Researcher: A binder at this site has to cover leucines and aromatic rings while also accommodating the charged and polar side chains scattered among them. The surface is mostly helical, with a few loops, and belongs to a HEPN domain-containing protein from Thermoprotei.

The target sequence is MKRVEDWIKQAERDLEEARYAKSGGYYELACFLSQQCAEKAVKGLLQFQGIEKRGHSISHLLTNPPADILQCATFLDKQYTPSRYPDVYYEGAPYEYYTERDADECINCAIRILNWVKGQIK

The starting minibinder, 92 residues long, is GPSKLDIMKIYLNQALFLVKEMKPKNAKIFFPYVDELDKVLDDPEKAAKVLRKFIKTARKWLAESDDPDDEYDKELVEMLVQHLKMQLRALN

Structure prediction before any mutation:
């Protein structure tokens, strides 16, 4: 119970920080925090259900979610995958190509997943 | 909008959350780096130096870890390394 509340509260904080980062033009950070919001929300849901699952793929942590939730989860998984940030990624990664539209899409996906999770926990 | 220091604090809080989720035996390795980074967060040169040491320690832990009971914490430390690299990049 305490861990469920901790995961959800931190997910909500990540979403607020994603919006704040976007307001300053930090669009990659906004997408990163959106992915963190969704992952933490889903981990909170798993704790509520008494299921111990591991991993950072939001789509793989979910069991039979609504189609729109699965689409959001799959999209946000791409914002965190290790292949996007390899050891040499720091030297050649095109972080500067994130746009405001990318950040908006990331944040909208995080909102949908967070709200859906909160509805499941009621 | 957010200052550069505000952004550095966001990254610091992400790292702190990951360390807090680890078993105490592993968390105690990394807490000193979180604390040190917090003290120098407004000094980019000092923060970068701490971040590089933090990354090096985390990568060494990953390379040396053989305990099957650490599999959850290994995932957290992999996330931690990625987060610290993003913070180091953001100092530019």

How do the two fit together?

Modeller: Every complex here is modelled, and every binding outcome is a prediction drawn from those structures, not a measurement. The binder's helix 1 lies against target Y20, Y26, L29, L33 and K40, while its helix 4 meets target E28, F32, R54, H56 and Y80.

Researcher: The first trial is R89->W, near the end of the binder's helix 4. What happens?

Modeller: Predicted binding is essentially unchanged. Arginine only grazes target Y95, whereas tryptophan rests against target P94 and Y97. Binder E75 and E78 also pick up polar contacts, but these additions bring no clear advantage, and the starting design remains the current lead.

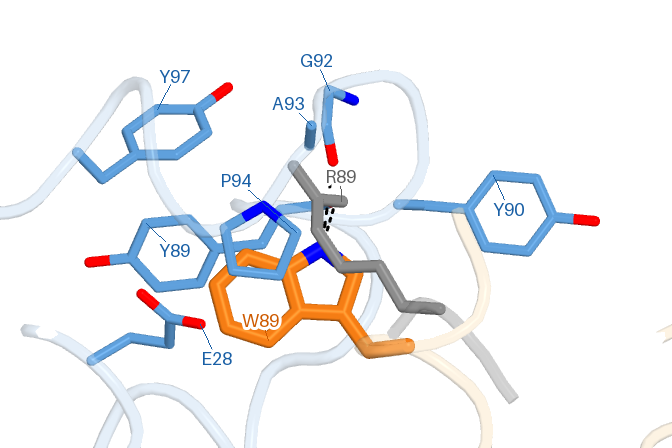
R89->W is shown with the old side chain in gray, the new one in orange, and target residues including E28, P94 and Y97 in blue. Throughout, dashed lines are the polar contacts of just the one model drawn; the text goes by what most predictions agree on, which may be fewer bonds.

Researcher: What about Y72->Q, at the other end of that helix?

Modeller: By the model, the variant is about as likely to bind. Glutamine lies against target R54 just as tyrosine does, which suggests that this contact does not require an aromatic ring.

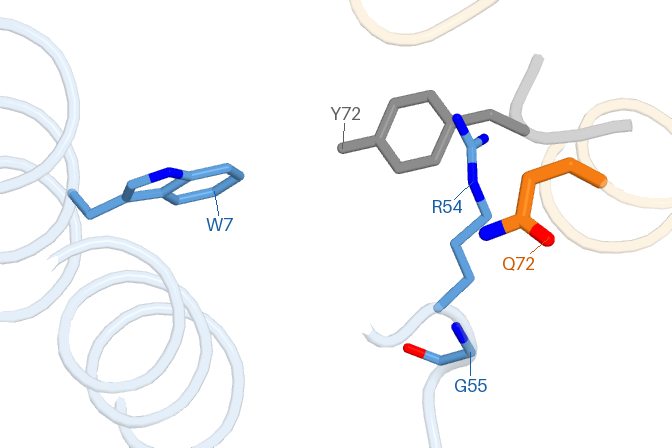
Y72->Q is shown with target W7, R54 and G55.

Researcher: How does I7->P fare, in helix 1?

Modeller: It leaves predicted binding about the same. Proline keeps isoleucine's contacts with target Y26 and L29. Nearby, binder P2 loses some packing and binder D6 loses its hydrogen bond to target Y20, but binder L5 settles against target Y20 and Y26, perhaps compensating.

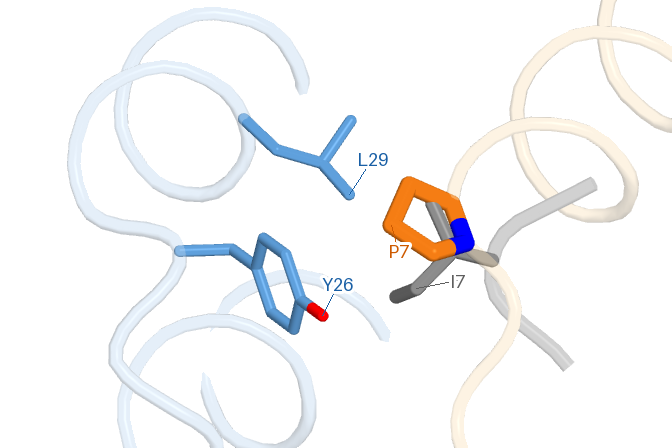
I7->P appears beside target Y26 and L29.

Researcher: And a small polar residue there, I7->S?

Modeller: Predicted binding holds steady. Serine still touches target Y26 but no longer reaches L29, and binder K4 gains a backbone hydrogen bond to target Y26. A branched hydrophobic side chain appears dispensable here.

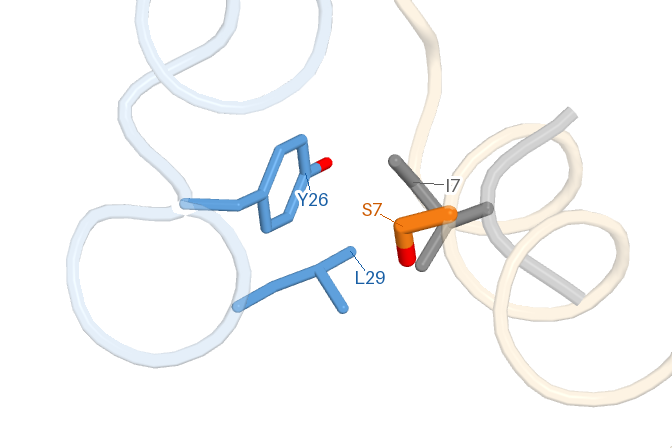
I7->S is drawn with target Y26 and L29.

Researcher: What does P2->W do in the binder's opening loop?

Modeller: It makes little difference to predicted binding. Tryptophan covers target Y20, G24 and Y26, as proline does, and adds A21. Meanwhile, binder D6 loses its hydrogen bond to target Y20, and binder Q14 loses contact with target L33.

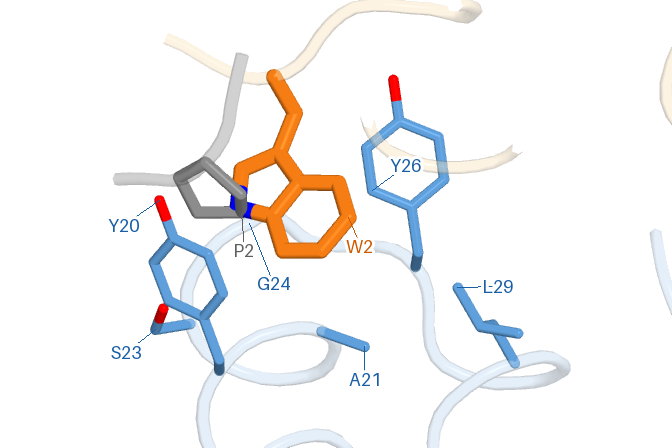
P2->W appears with target Y20, A21, G24 and Y26.

Researcher: Back in helix 4, what comes of E75->S?

Modeller: Predicted binding is effectively unchanged. Glutamate lies against target H56, and serine hydrogen-bonds to it instead. The two interactions seem to be of similar value at this position.

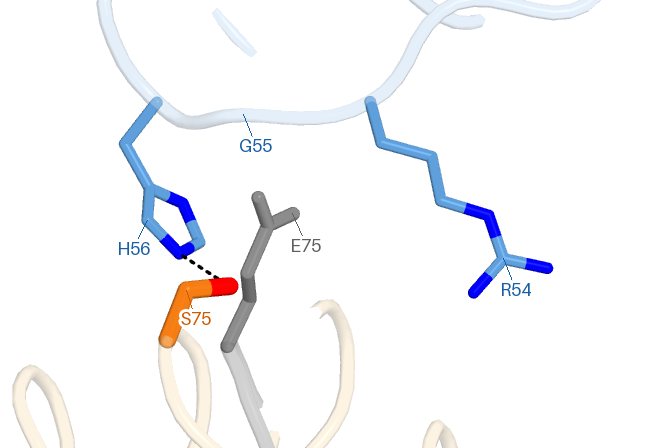
E75->S is shown with target R54, G55 and H56.

Researcher: How does Q14->H, in the middle of helix 1, compare?

Modeller: Predicted binding is reduced. Glutamine hydrogen-bonds to target D14 and K40 while resting against F32 and L33. Histidine bonds to target D14 and E17, but gives up the lysine and both hydrophobic contacts. Binder E75 also ends up near the like-charged target E39. A rigid ring may fit this mixed patch less well than a flexible chain. The starting design stays the current lead.

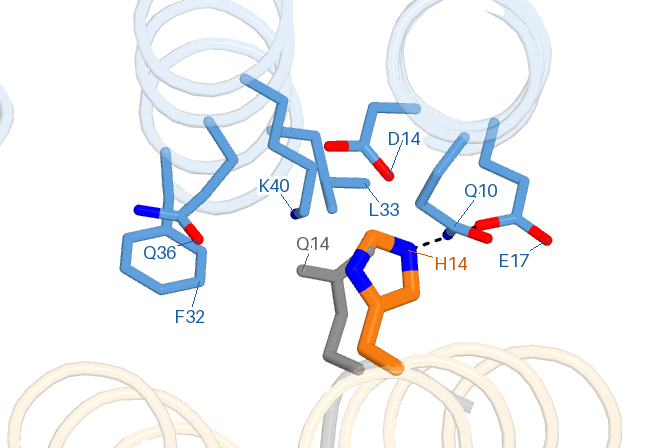
Q14->H is drawn among target D14, E17, F32, L33 and K40.

Researcher: Returning to the opening loop, what about P2->I?

Modeller: The model finds binding about equally likely. Like tryptophan, isoleucine keeps proline's contacts and adds target A21. Farther off, binder Y72 gains a hydrogen bond to target R3. Covering more surface from position 2 seems to offer little.

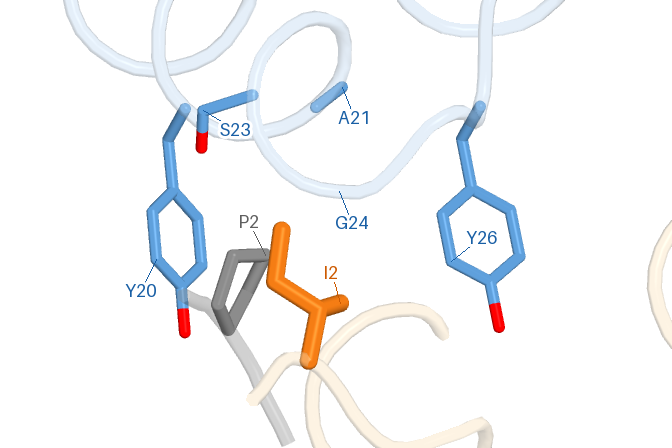
P2->I appears with target Y20, A21, G24 and Y26.

Researcher: And R89->V, in helix 4?

Modeller: There is no clear change in predicted binding. Valine trades arginine's glancing contact with target Y95 for packing against target Y85, which binder K85 now touches too. Neither hydrophobic replacement at 89 is carried forward.

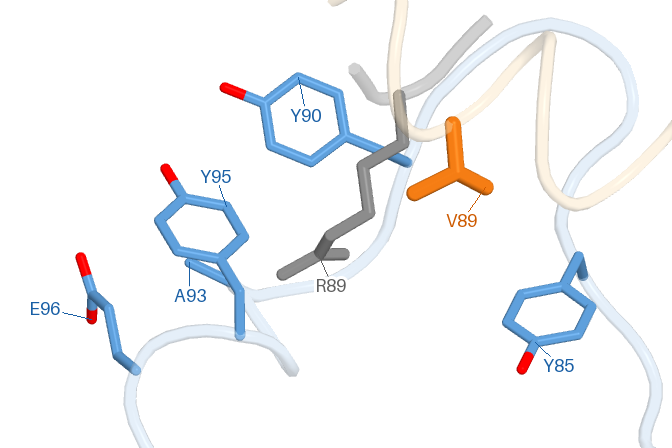
R89->V is shown with target Y85, Y90 and Y95.

Researcher: Y72->E puts a negative charge on helix 4. What is the result?

Modeller: Predicted binding stays about level. Glutamate keeps tyrosine's contact with target R54 and adds a salt bridge to it. The charges are complementary, but the cost of taking water away from them may cancel the gain.

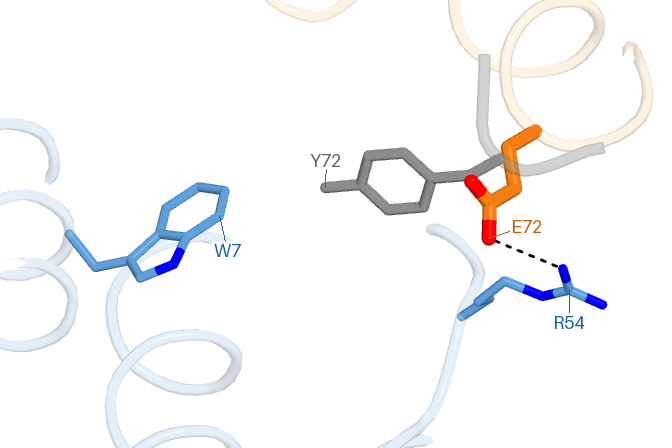
Y72->E is drawn beside target W7 and R54.

Researcher: What happens with F17->S, in helix 1?

Modeller: Predicted binding is improved, and this variant becomes the current lead. Phenylalanine lies against target W7, Q10 and K40, whereas serine simply hydrogen-bonds to K40. Other contacts along the helix rearrange: binder Q14 gains a hydrogen bond to target Q36, and binder I10 exchanges target L33 for Y20, while binder P2 and I7 lose some packing. Removing a bulky ring from a largely polar patch may let the helix sit more comfortably.

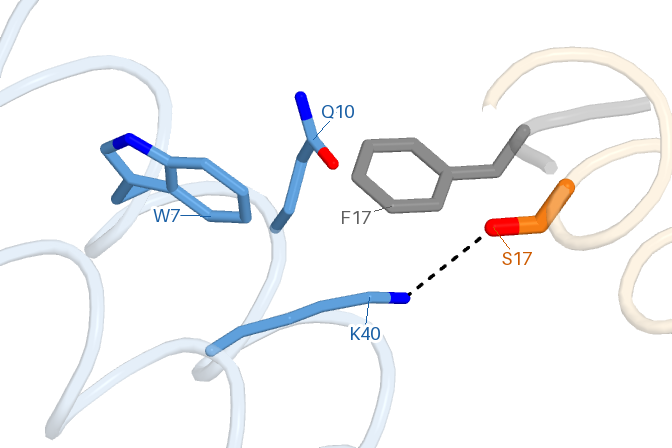
F17->S appears with target W7, Q10 and K40.

Researcher: From that lead, how does S17->N do?

Modeller: It is about as likely to bind, by the model. Asparagine only brushes target K40, so serine's hydrogen bond is gone, as is the bond from binder Q14 to target Q36. That suggests the earlier gain owes more to removing phenylalanine than to either bond. Serine stays.

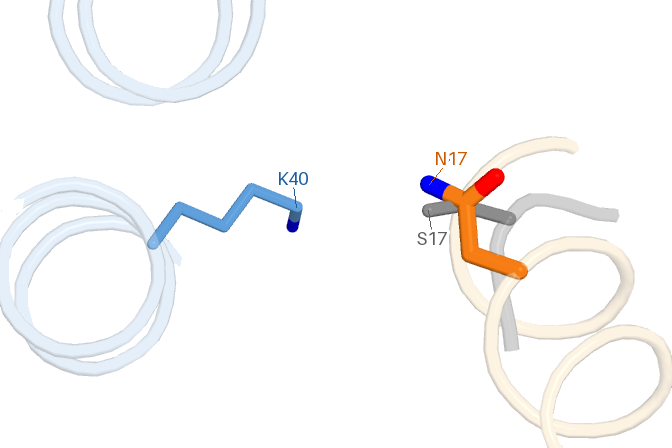
S17->N is shown beside target K40.

Researcher: What does Y72->E do now that serine occupies position 17?

Modeller: Predicted binding is again about unchanged. In the current lead, tyrosine hydrogen-bonds to target K43 and lies along R54, G55 and H56. Glutamate substitutes a salt bridge to target R54, and binder Q14 and S17 lose their bonds to target Q36 and K40. The contacts alone do not explain why these losses cost so little.

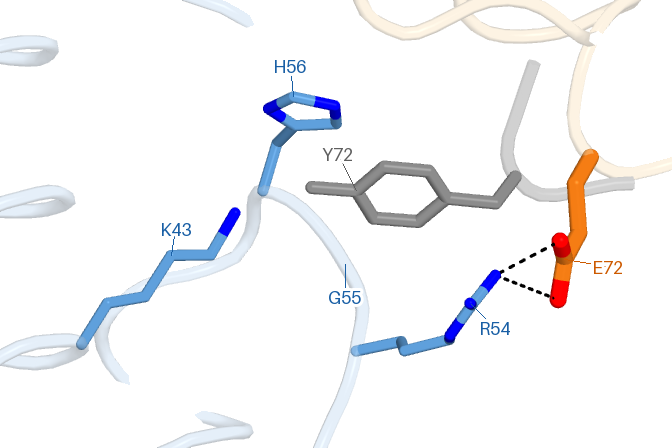
Y72->E is drawn with target K43, R54, G55 and H56.

Researcher: One turn along helix 4, what about L76->T?

Modeller: The design is more likely to bind, by the model. Leucine rests against target H56, whereas threonine hydrogen-bonds to it. Binder Y72 also gains a hydrogen bond to that histidine, and binder E75 stops touching it. A compact hydroxyl-bearing residue plausibly suits the ring's nitrogens better than a hydrocarbon does. The current lead now carries F17->S/L76->T.

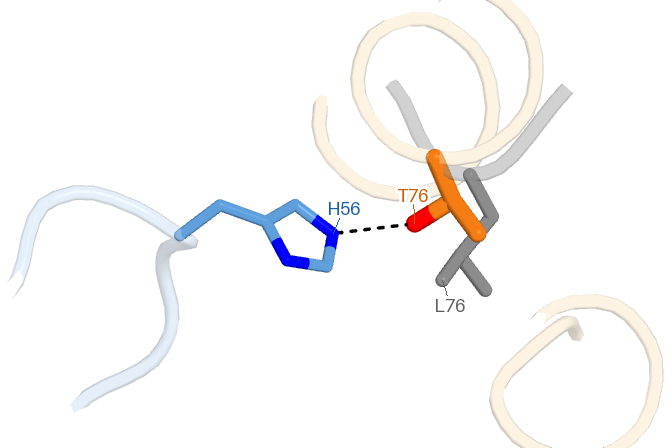
L76->T appears beside target H56.

Researcher: How does Q14->K fare in helix 1?

Modeller: Predicted binding is much the same. In this lead, glutamine's steady contact is with target L33. Lysine keeps it and forms salt bridges with target D14 and E17, but also approaches the positive target K40, while binder E21 loses its salt bridge to target K43. Gains and penalties may balance, and glutamine is retained.

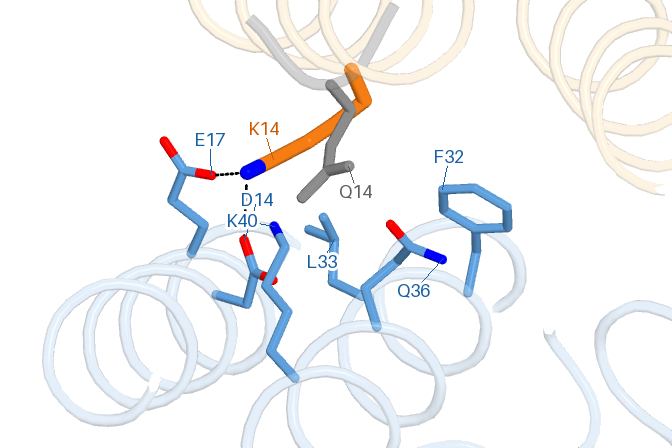
Q14->K is shown among target D14, E17, L33 and K40.

Researcher: What comes of M86->S, in the later part of helix 4?

Modeller: This replacement improves predicted binding. Methionine lies against target E28 and F32. Serine gives up that packing and hydrogen-bonds to E28, while binder A90 comes to rest on target Y26. A hydroxyl is a natural partner for a carboxylate, and the shorter side chain may let the helix end approach the target. F17->S/L76->T/M86->S becomes the current lead.

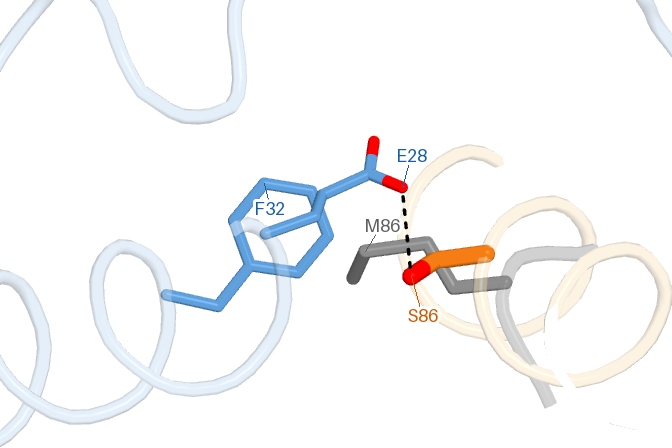
M86->S is drawn with target E28 and F32.

Researcher: And S86->P at the same position?

Modeller: By the model, that variant is less likely to bind. The hydrogen bond to target E28 disappears and the binder shifts on the surface, leaving proline against target A93 and Y95. Binder E21 also loses its salt bridge to target K43, though other contacts form. Proline has neither a hydroxyl nor a backbone NH, so it may both forfeit the bond and disturb the helix. Serine is kept.

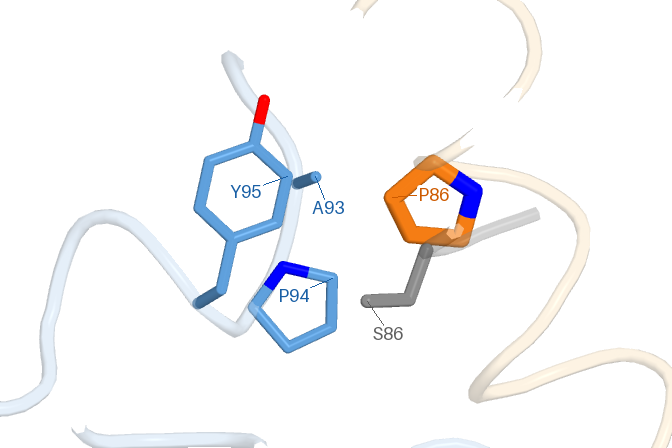
S86->P appears with target A93, P94 and Y95, with the old binder superimposed on the new pose.

Researcher: What about M79->Y, in the middle of helix 4?

Modeller: Predicted binding shows no real change. Tyrosine preserves methionine's packing against target H56 and Y80 and adds a hydrogen bond to the H56 backbone, as does binder E75. The shared packing may matter more than the added bonds, and methionine stays.

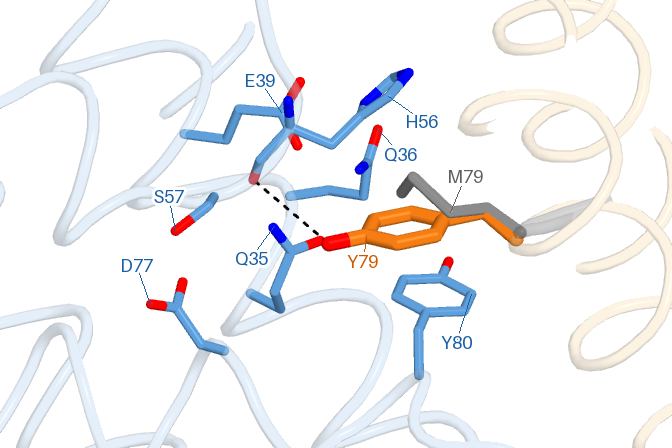
M79->Y is shown with target residues including H56, S57 and Y80.

Researcher: How does K85->Q, also in helix 4, compare?

Modeller: The likelihood of binding is about the same in the model. Lysine makes only marginal contact with target D87 in this lead, and glutamine has no consistent partner, so there is probably little to lose. The current lead stands.

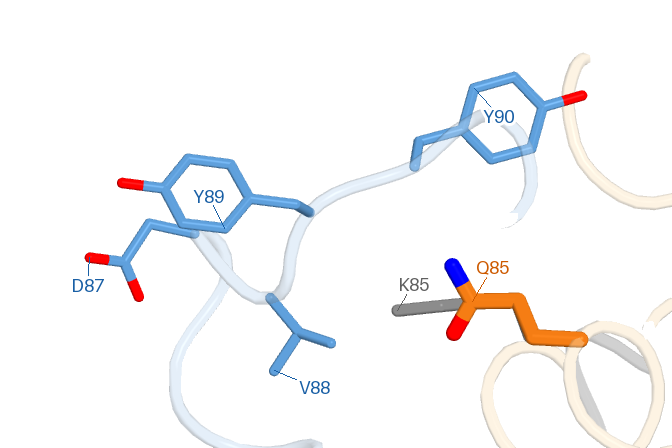
K85->Q is drawn with target D87, V88, Y89 and Y90.

Researcher: Which design ranks highest across the series?

Modeller: The one carrying F17->S/L76->T/M86->S, whose predicted binding is greatly improved over the start and whose interface is modelled with confidence.

Its sequence is GPSKLDIMKIYLNQALSLVKEMKPKNAKIFFPYVDELDKVLDDPEKAAKVLRKFIKTARKWLAESDDPDDEYDKETVEMLVQHLKSQLRALN

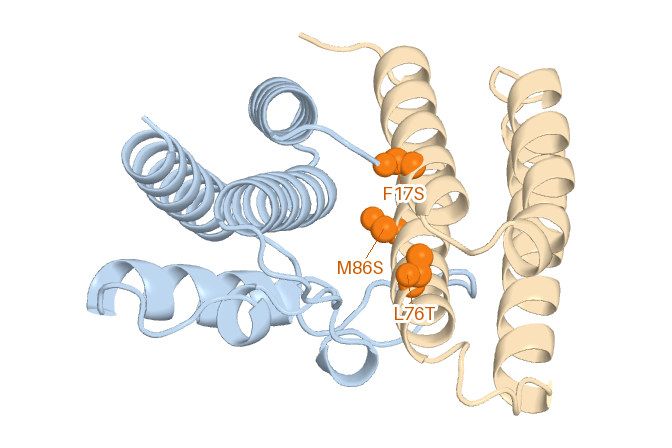
The whole final complex is shown with the target in pale blue, the binder in pale orange, and the side chains that differ from the start as orange spheres.

Researcher: What does this target want from a binder, then?

Modeller: The predictions favor hydrophobic packing accompanied by small polar residues where the target presents polar groups. On helix 1, binder I7, I10 and Y11 together cover target Y20, Y26 and L29, and binder D6 hydrogen-bonds to target Y20. On helix 4, binder Y72 and M79 lie along target R54, H56 and Y80, and binder H83 hydrogen-bonds to target Y80. Positions 6, 10, 11 and 83 are never varied, so their importance is inferred from contacts alone.

The clearest predicted preferences are threonine at binder position 76, facing target H56, and serine at 86, facing target E28. Position 17 does better with serine or asparagine than with phenylalanine, although serine keeps no steady contact in the final complex. Position 14 appears to suit a flexible chain with a polar tip, such as glutamine or lysine, that can still reach target L33.

The model is largely indifferent to the replacements tried at binder positions 2, 7, 72, 75, 79, 85 and 89, even when they add packing or a salt bridge. It favors avoiding histidine at 14, proline at 86, and the original bulky hydrophobic side chains at 17, 76 and 86.